# A nanobody against a cysteine dioxygenase family protein

The starting design was a 114-residue nanobody directed at a cysteine dioxygenase family protein from Flavobacteriales. All structures were computer models, and all binding effects were predicted from them rather than measured. Numbering is sequential along each chain, not by an antibody convention.

Target: MNPITTIDQLREELAKGPDQDGYMGILKRVQLDLEKEVLPLCTWSDDHYTRIPLFRNNDCELLLMCWEPHQTSPIHTYDYQEGWMYILQGELCIEQYFTSMLENQLKLIESTRLPEKSIPYLNDYIGFHRGFNCVDRRTISLHIYSLPIETWQVYDEENKRVHSMSVWSDPVRE

Starting nanobody: QVQLQESGGGLVQAGGSLRLSCAASGSTISNLRAGWYRQAPGKQREFVAISVLGRTRYAGSVKGRFTISRDNAKNTVYLQMNSLEPEDTAVYYCNVVNGGKYYWGQGTQVTVSA

Computed backbone of the complex, before any changes:
């Protein structure tokens, strides 16, 4: 199977749709030069991790996410979504939560460390999750979602309520 | 390893209906995402419908006309296709996602004549 060495090649493979190899098979072929292909696209914020859209059609979405040390997402769910990731640099941690039978409380049920160069899969068919950069250096990850994401359900920990909100996108640098 | 077999395709006149079936074996699929994709001649495979844990999502072009459903006792997924149009002509593939891997059936041909 031919390696995918550029972002444009990755876009071309995704545009073909999920055939025999699925999205995990596509990510396993990715061999991007970080300095040449990835870092020029990265943007960084002091306030939040960045979500940089690289490709979107009716069937999937490709995002580049850039995380300063210890940046975290809210506790959220995408409802029915499946995510395939490639940790290009650094490390992500994922906390998975299940809805408690005790009114609007989420219970942490699993914490998982996702090391550099791993290709994890996550679904949120039931429950919520939170991702964060769990190392003291920058983390860069690619994310493929089957079916593009416009909104997410976010858990407000302070008020113990769930809010439907739009996801954000950050512009591609260069 | 999940194995999928589609059935129920055929030739139908515009405005007609068909019901596709996808029987799964090798693993129980009740907790897995299952769905239908289609591929028309000369086009890429495209999403039609998915079902997971009692929830469904449809492509805009089929919403209101197609219904995905399950019979977990039979380990089977269905696609009820109503108000068929010539543009629905395609090979329809059943799909299951297990552990992040995609599993496909061999496909069943649906042909809608004017």
């Amino acid at each position: 199977m031919n390696p995918i060495t550029t972002i444009d090649q990755l876009r071309e493979e995704l545009a073909k749709g999920p055939d025999q190899d699925g999205y995990m098979g596509i990510l396993k072929r990715v061999q991007l030069d970080l300095e040449k292909e990835v870092l020029p696209l990265c943007t960084w914020s002091d306030d939040h991790y960045t979500r940089i859209p690289l490709f979107r059609n009716n069937d999937c979405e490709l995002l580049l996410m850039c995380w300063e040390p210890h940046q975290t997402s809210p506790i959220h769910t995408y409802d029915y979504q499946e995510g395939w990731m490639y940790i290009l640099q650094g490390e992500l941690c994922i906390e998975q939560y299940f809805t408690s039978m005790l009114e609007n409380q989420l219970k942490l049920i699993e914490s998982t460390r996702l090391p550099e160069k791993s290709i994890p899969y996550l679904n949120d068919y039931i429950g919520f999750h939170r991702g964060f950069n769990c190392v003291d250096r920058r983390t860069i990850s690619l994310h493929i979602y089957s079916l593009p994401i416009e909104t997410w359900q976010v858990y407000d920990e302070e008020n113990k309520r769930v809010h439907s909100m739009s996801v954000w996108s950050d512009p591609v640098r260069e | 390893q999940v194995q999928l077999q589609e059935s129920g395709g055929g030739l139908v006149q515009a405005g007609g209906s068909l019901r596709l079936s996808c029987a799964a074996s090798g693993s129980t699929i009740s907790n897995l995402r299952a769905g239908w994709y289609r591929q028309a001649p000369g086009k890429q495979r495209e999403f039609v419908a998915i079902s997971v844990l009692g929830r469904t999502r449809y492509a805009g072009s089929v919403k209101g006309r197609f219904t995905i459903s399950r019979d977990n006792a039979k380990n089977t997924v269905y696609l009820q296709m109503n108000s068929l149009e010539p543009e629905d002509t395609a090979v329809y593939y059943c799909n299951v996602v297990n552990g992040g891997k995609y599993y496909w059936g061999q496909g069943t041909q649906v042909t809608v004549s004017a």

The nanobody sat against the target with all three CDR loops and part of its framework. In CDR1, Arg33 met target Glu82 and Ser146. CDR2 lay against target Asp79, Tyr80, Tyr125 and Leu147, while CDR3 reached target Glu82, Trp84 and a patch around Pro18. Framework residues touched target Lys16, Pro18, Gln20 and Asp59.

Each step altered the nanobody and was compared with the parent sequence, the best design up to that point.

## 1. Gly99Phe + Gly100Tyr

Gly99Phe + Gly100Tyr, in CDR3, was strongly disfavored by the calculation. Gly99 had only grazed target Tyr121, while the Gly100 backbone had hydrogen-bonded to target Trp84. The variant could not be placed reliably, perhaps because two aromatic rings crowded a closely fitting loop.

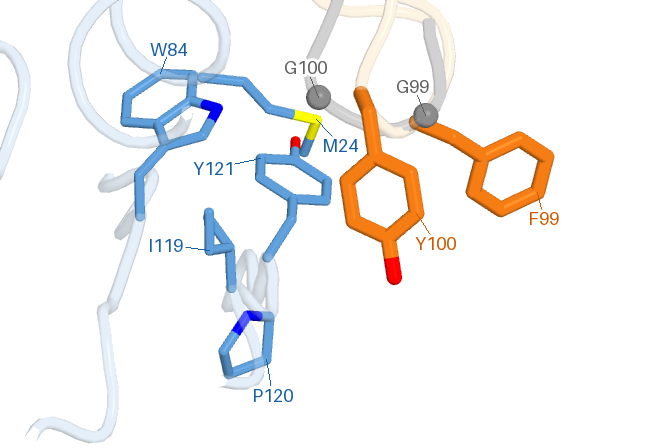
Gly99Phe + Gly100Tyr is laid onto the parent pose near target Trp84 and Tyr121, with old side chains gray, new ones orange and target residues blue. Each close-up shows one of several predicted models, with close polar atoms joined by dashes; the text goes by what most predictions agree on, which may be fewer bonds.

## 2. Val97Leu + Gly99Ile + Gly100Ser

Predicted affinity fell sharply with Val97Leu + Gly99Ile + Gly100Ser. Val97 had rested against target Glu82, just ahead of the two CDR3 glycines. No dependable binding arrangement emerged, and the loss could not be assigned to any one change.

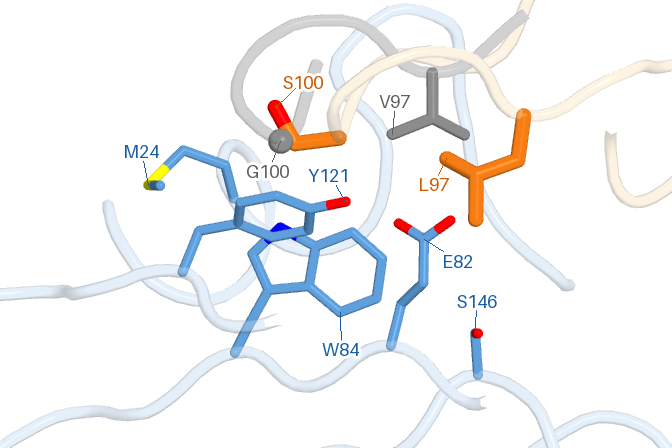
Gly100Ser and Val97Leu are shown with target Glu82, Trp84 and Tyr121.

## 3. Arg33Ile + Val52Ala

Arg33Ile + Val52Ala was predicted to be harmful. Arg33 had lain against target Glu82 and donated a hydrogen bond to Ser146, and CDR2 Val52 had touched target Tyr125. Isoleucine cannot make that bond and alanine offers less surface, so either might have contributed to the uncertain pose.

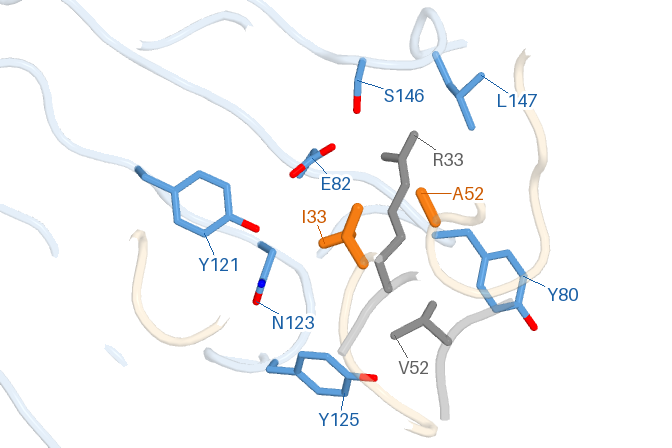
Arg33Ile + Val52Ala is shown near target Glu82, Tyr125 and Ser146.

## 4. Gly100Trp

On its own, Gly100Trp was predicted to be severely damaging. The parent's backbone bond to target Trp84 gave way to an unresolved interface. The bulky indole may have prevented the loop from approaching closely enough.

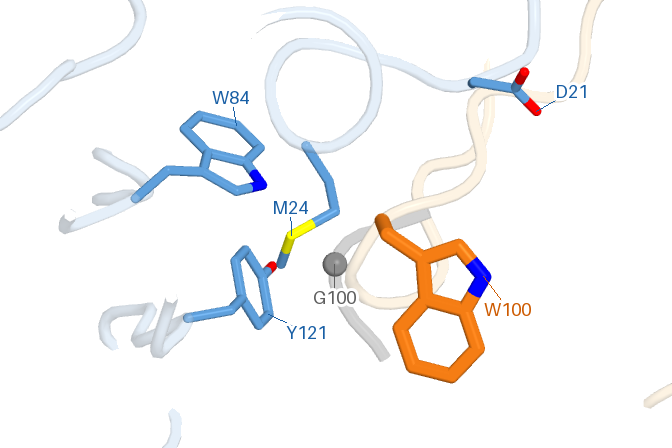
Gly100Trp is shown beside target Met24, Trp84 and Tyr121.

## 5. Arg33Tyr

The calculation heavily disfavored Arg33Tyr, and no trustworthy pose was found. Tyrosine can donate a hydrogen bond, but it is rigid and neutral. Arginine's flexible reach to target Ser146, or its positive charge beside Glu82, probably suited this site better.

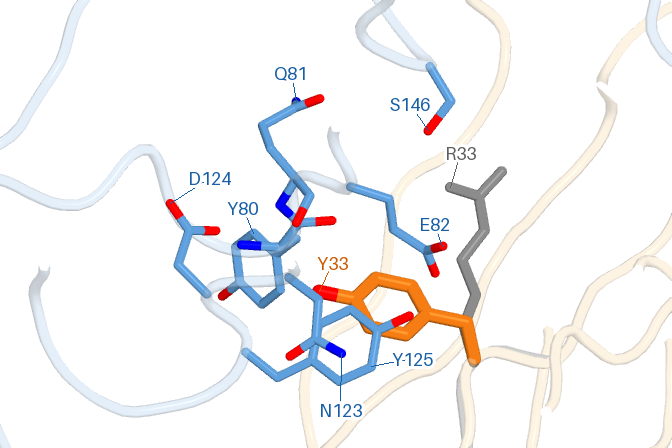
Arg33Tyr is overlaid on the parent pose near target Tyr80, Glu82 and Ser146.

## 6. Val52Ile + Val97Ile

With Val52Ile + Val97Ile, predicted affinity rose. Ile52 kept valine's contact with target Tyr125 and also reached Tyr80, while Ile97 stayed against target Glu82. Each change added one carbon and preserved the branch near the backbone, plausibly filling space without disturbing the loops. Their shares were not separated, and both entered the parent sequence.

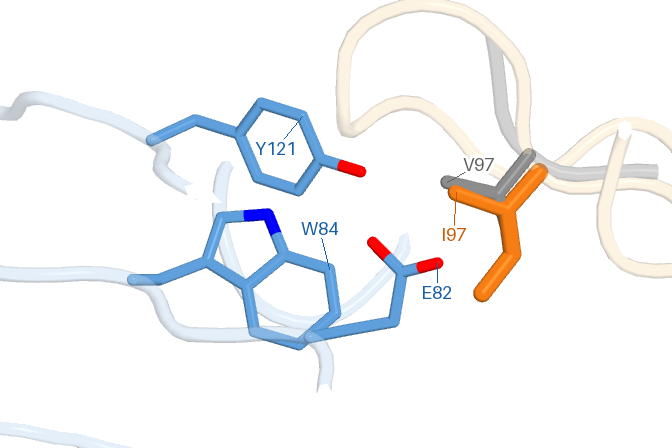
Val97Ile is shown with target Glu82, Trp84 and Tyr121.

## 7. Gly100Ser

Gly100Ser was predicted to be very harmful. Even this small side chain, at the residue whose backbone had bonded to target Trp84, left the placement in doubt. Together with Gly100Trp, it suggested that the loop needed either glycine's minimal size or the backbone angles that glycine readily adopts.

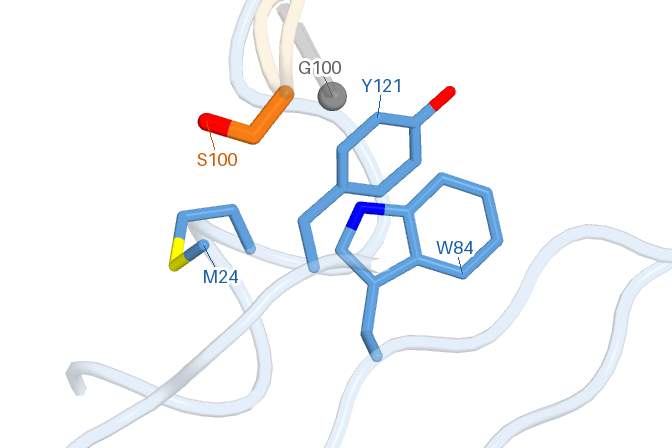
Gly100Ser is shown near target Met24, Trp84 and Tyr121.

## 8. Ile52Leu + Gly99Thr

Ile52Leu + Gly99Thr was disfavored by the calculation. Leu52 still met target Tyr80 and Tyr125. Thr99 brushed target Tyr121, as glycine had, but no longer Met24.

Elsewhere, the backbone bond from Gly100 switched from target Trp84 to Tyr121, and nanobody Lys101 and Tyr102 gained contacts with target Gln20. Framework Tyr37 and Gln44 lost their hold on target Pro18 and Lys16. The new contacts apparently did not repay the losses.

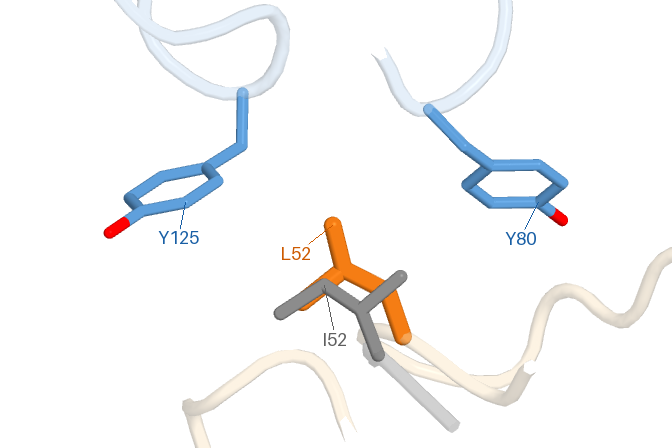
Ile52Leu is shown with target Tyr80 and Tyr125.

## 9. Arg33Ser + Leu53Gly + Arg55Leu

A large fall in predicted affinity followed Arg33Ser + Leu53Gly + Arg55Leu. In the parent, Arg33 had bonded to target Ser146, CDR2 Leu53 had touched target Tyr80 and Tyr125, and Arg55 had formed a salt bridge with target Asp79. Two positive charges and a hydrophobic side chain were removed at once, and no credible pose remained.

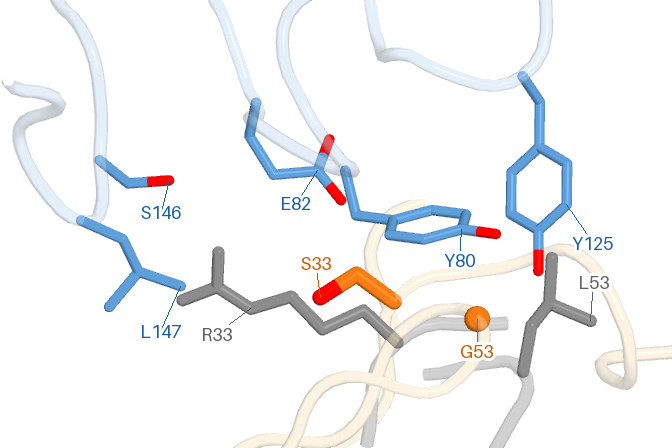
Arg33Ser and Leu53Gly are shown near target Tyr80, Tyr125 and Ser146.

## 10. Leu53Asn

Leu53Asn was predicted to be damaging. Asparagine stayed against target Tyr80 and added a hydrogen bond to it, but lost leucine's contact with Tyr125. Nonpolar contact with both rings seemed worth more than the new bond, which would have had to compete with water.

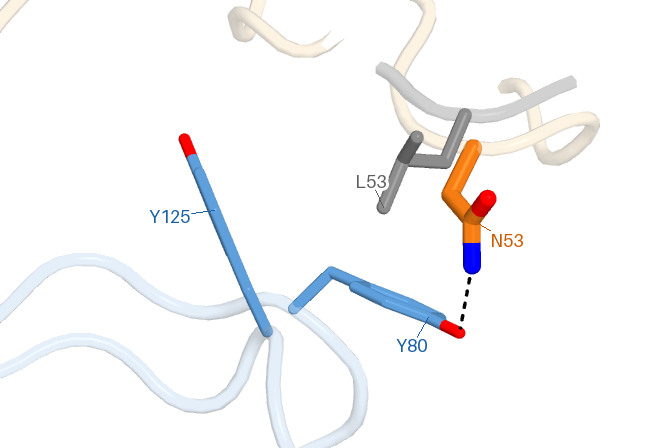
Leu53Asn is shown with target Tyr80 and Tyr125.

## 11. Asn31Ile

Asn31Ile, in CDR1, was strongly disfavored by the calculation. Asn31 had scarcely reached target Tyr125, yet the variant had no reliable pose. The contacts did not explain this, although an effect on loop shape was possible.

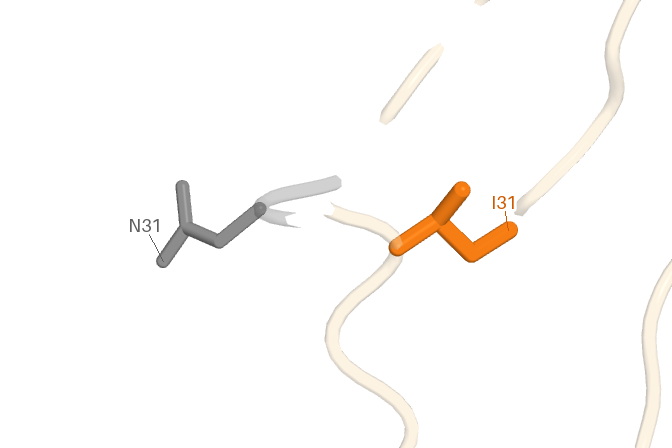
Asn31Ile is laid onto the parent pose, with no target residue close enough to be drawn.

## 12. Gly99Thr

Predicted affinity fell with Gly99Thr alone. Glycine had lightly touched target Met24 and Tyr121, whereas threonine grazed only Tyr121. So small a difference hardly explained the result, and the branched side chain may instead have constrained CDR3. This change could also have accounted for the decline in step 8.

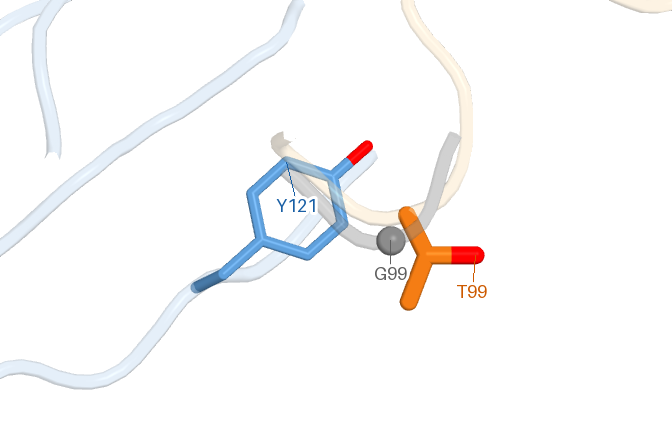
Gly99Thr is shown beside target Tyr121.

## 13. Arg33Met + Leu53Trp + Arg55Lys

Arg33Met + Leu53Trp + Arg55Lys was predicted to be highly damaging, and the pose became uncertain. Lysine preserved the charge that had faced target Asp79. However, methionine lacked arginine's donors for target Ser146, and tryptophan may have been too large beside target Tyr80 and Tyr125.

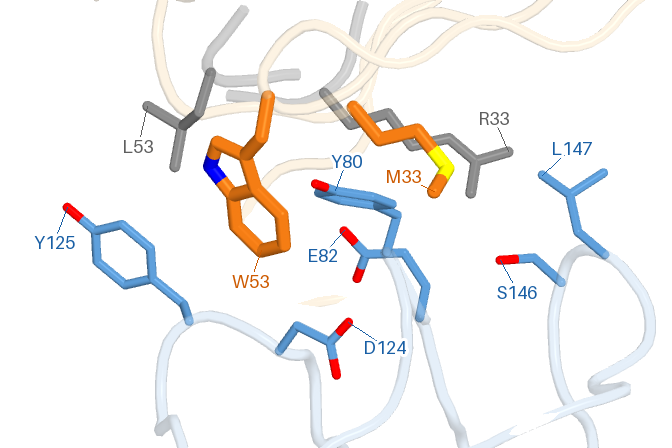
Arg33Met and Leu53Trp are shown near target Tyr80, Tyr125 and Ser146.

## 14. Leu53Gly + Gly99Leu + Tyr102Glu

Leu53Gly + Gly99Leu + Tyr102Glu lowered predicted affinity steeply. Tyr102, in CDR3, had spread across target Pro18, Gly22, Tyr23 and Trp84. The variant put a charge on that largely nonpolar patch, removed the leucine against target Tyr80 and Tyr125, and enlarged position 99. Any of these could explain why no convincing complex was obtained.

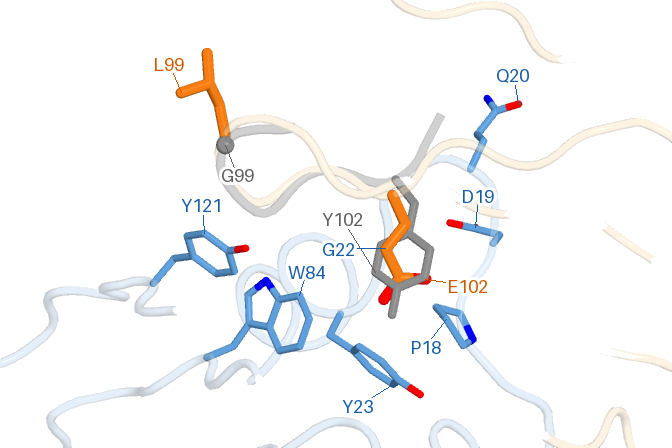
Tyr102Glu and Gly99Leu are shown near target Pro18, Tyr23, Trp84 and Tyr121.

## 15. Leu53Val + Arg57His + Gly100Gln

The calculation strongly disfavored Leu53Val + Arg57His + Gly100Gln. Two changes shortened CDR2 side chains: Leu53 had met the two target tyrosines, and Arg57 had lain along target Leu147. The unresolved pose resembled the other Gly100 replacements, though that change was not isolated here.

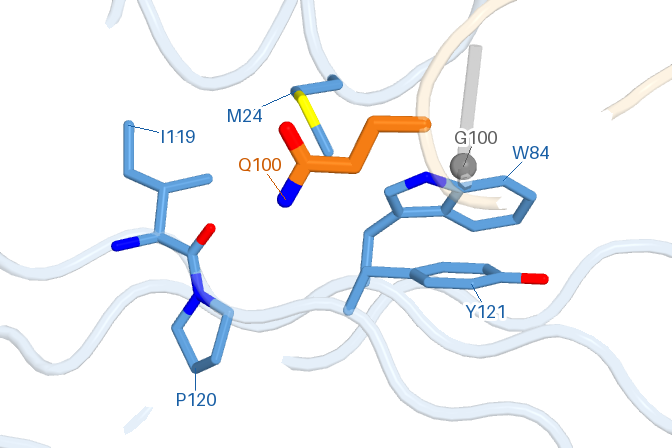
Gly100Gln is overlaid on the parent pose near target Met24, Trp84 and Tyr121.

## 16. Arg55Phe

Arg55Phe was predicted to be advantageous. Phenylalanine gave up the salt bridge to target Asp79, kept the contact with Tyr80 and gained one with Leu147. Covering these hydrophobic groups with a ring probably returned more than the ion pair had, since pairing charges carries a cost in lost hydration. Phe55 joined the parent sequence.

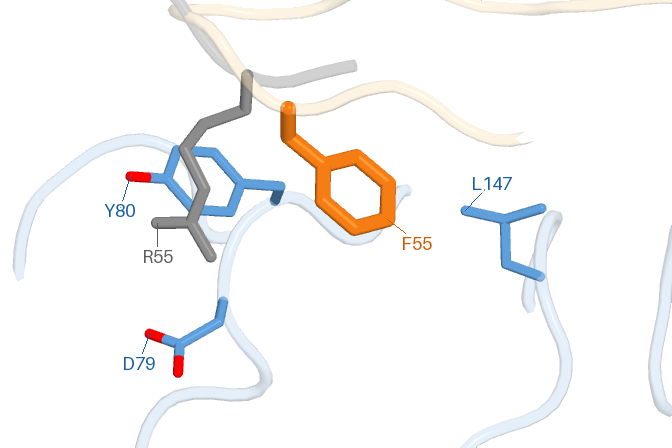
Arg55Phe is shown with target Asp79, Tyr80 and Leu147.

## 17. Arg57Gln + Ile97Lys + Gly99Phe

Arg57Gln + Ile97Lys + Gly99Phe was predicted to be very harmful. Arg57 had rested on target Leu147 and Ile97 on target Glu82. Lysine might have paired with that glutamate, but no dependable pose supported the idea. The accompanying loss of Gly99 prevented a separate judgment of either substitution.

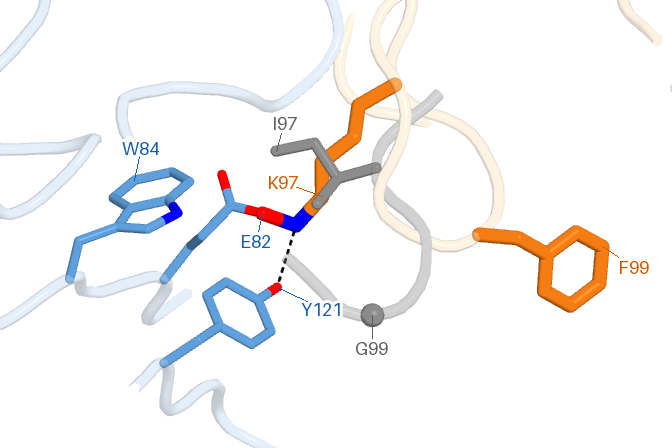
Ile97Lys and Gly99Phe are shown near target Glu82, Trp84 and Tyr121.

## 18. Ile52Val + Phe55Tyr + Tyr102Thr

Predicted affinity rose markedly with Ile52Val + Phe55Tyr + Tyr102Thr. Each altered residue touched less of the target: Val52 kept Tyr80 but lost Tyr125, Tyr55 kept Leu147 but lost Tyr80, and Thr102 retained only Pro18.

The nanobody also shifted. Arg33 gained a salt bridge with target Asp59, framework Tyr37 reached target Gly17, and framework Arg45 hydrogen-bonded to the backbone of target Lys16. The smaller residue at 102 may have allowed this reseating, but the three changes were not tested apart. All were kept.

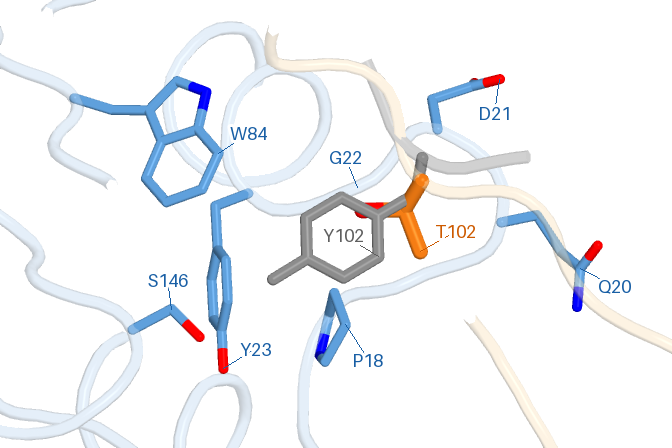
Tyr102Thr is shown near target Pro18, Gly22, Tyr23 and Trp84.

## What the predictions favor at this site

Step 18 gave the best design overall, with a confidently modelled interface and a predicted affinity far above that of the start. Position 52 had returned to valine, leaving the net changes Arg55Tyr + Val97Ile + Tyr102Thr.

Final nanobody: QVQLQESGGGLVQAGGSLRLSCAASGSTISNLRAGWYRQAPGKQREFVAISVLGYTRYAGSVKGRFTISRDNAKNTVYLQMNSLEPEDTAVYYCNVINGGKTYWGQGTQVTVSA

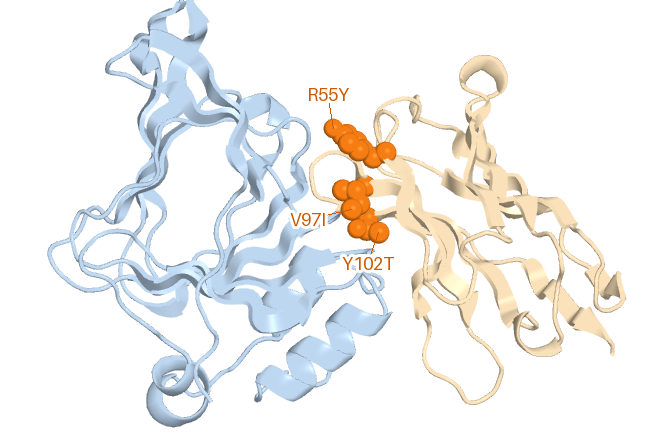
The final complex is shown with the target pale blue, the nanobody pale orange and the side chains that differ from the start as orange spheres.

The predictions favor arginine at nanobody position 33, where it finally linked target Asp59, Tyr80 and Ser146. They also favor glycine at 99 and 100, with the Gly100 backbone bonding to target Trp84 and Tyr121. Ile97 supplied a branched nonpolar group against Trp84.

In CDR2, they favor an aromatic residue at 55, joining Ile50 and Arg57 around target Leu147, and a compact hydrophobic one at 52 against target Tyr80. Leucine was preferred to asparagine at 53 in the earlier pose. Threonine at 102 suited the final arrangement, although its own contribution was unknown.

The framework carried much of the remaining interface. Aromatic Tyr37 and Trp104 covered target Pro18, Phe47 met target Asn58 and Asp59, and Arg45 bonded to the target backbone at Lys16 and Pro18.

The predictions argue against adding side chains at 99 or 100, replacing Arg33, or putting isoleucine at 31. They also caution against valuing a hydrogen bond or salt bridge above the nonpolar contact it displaces.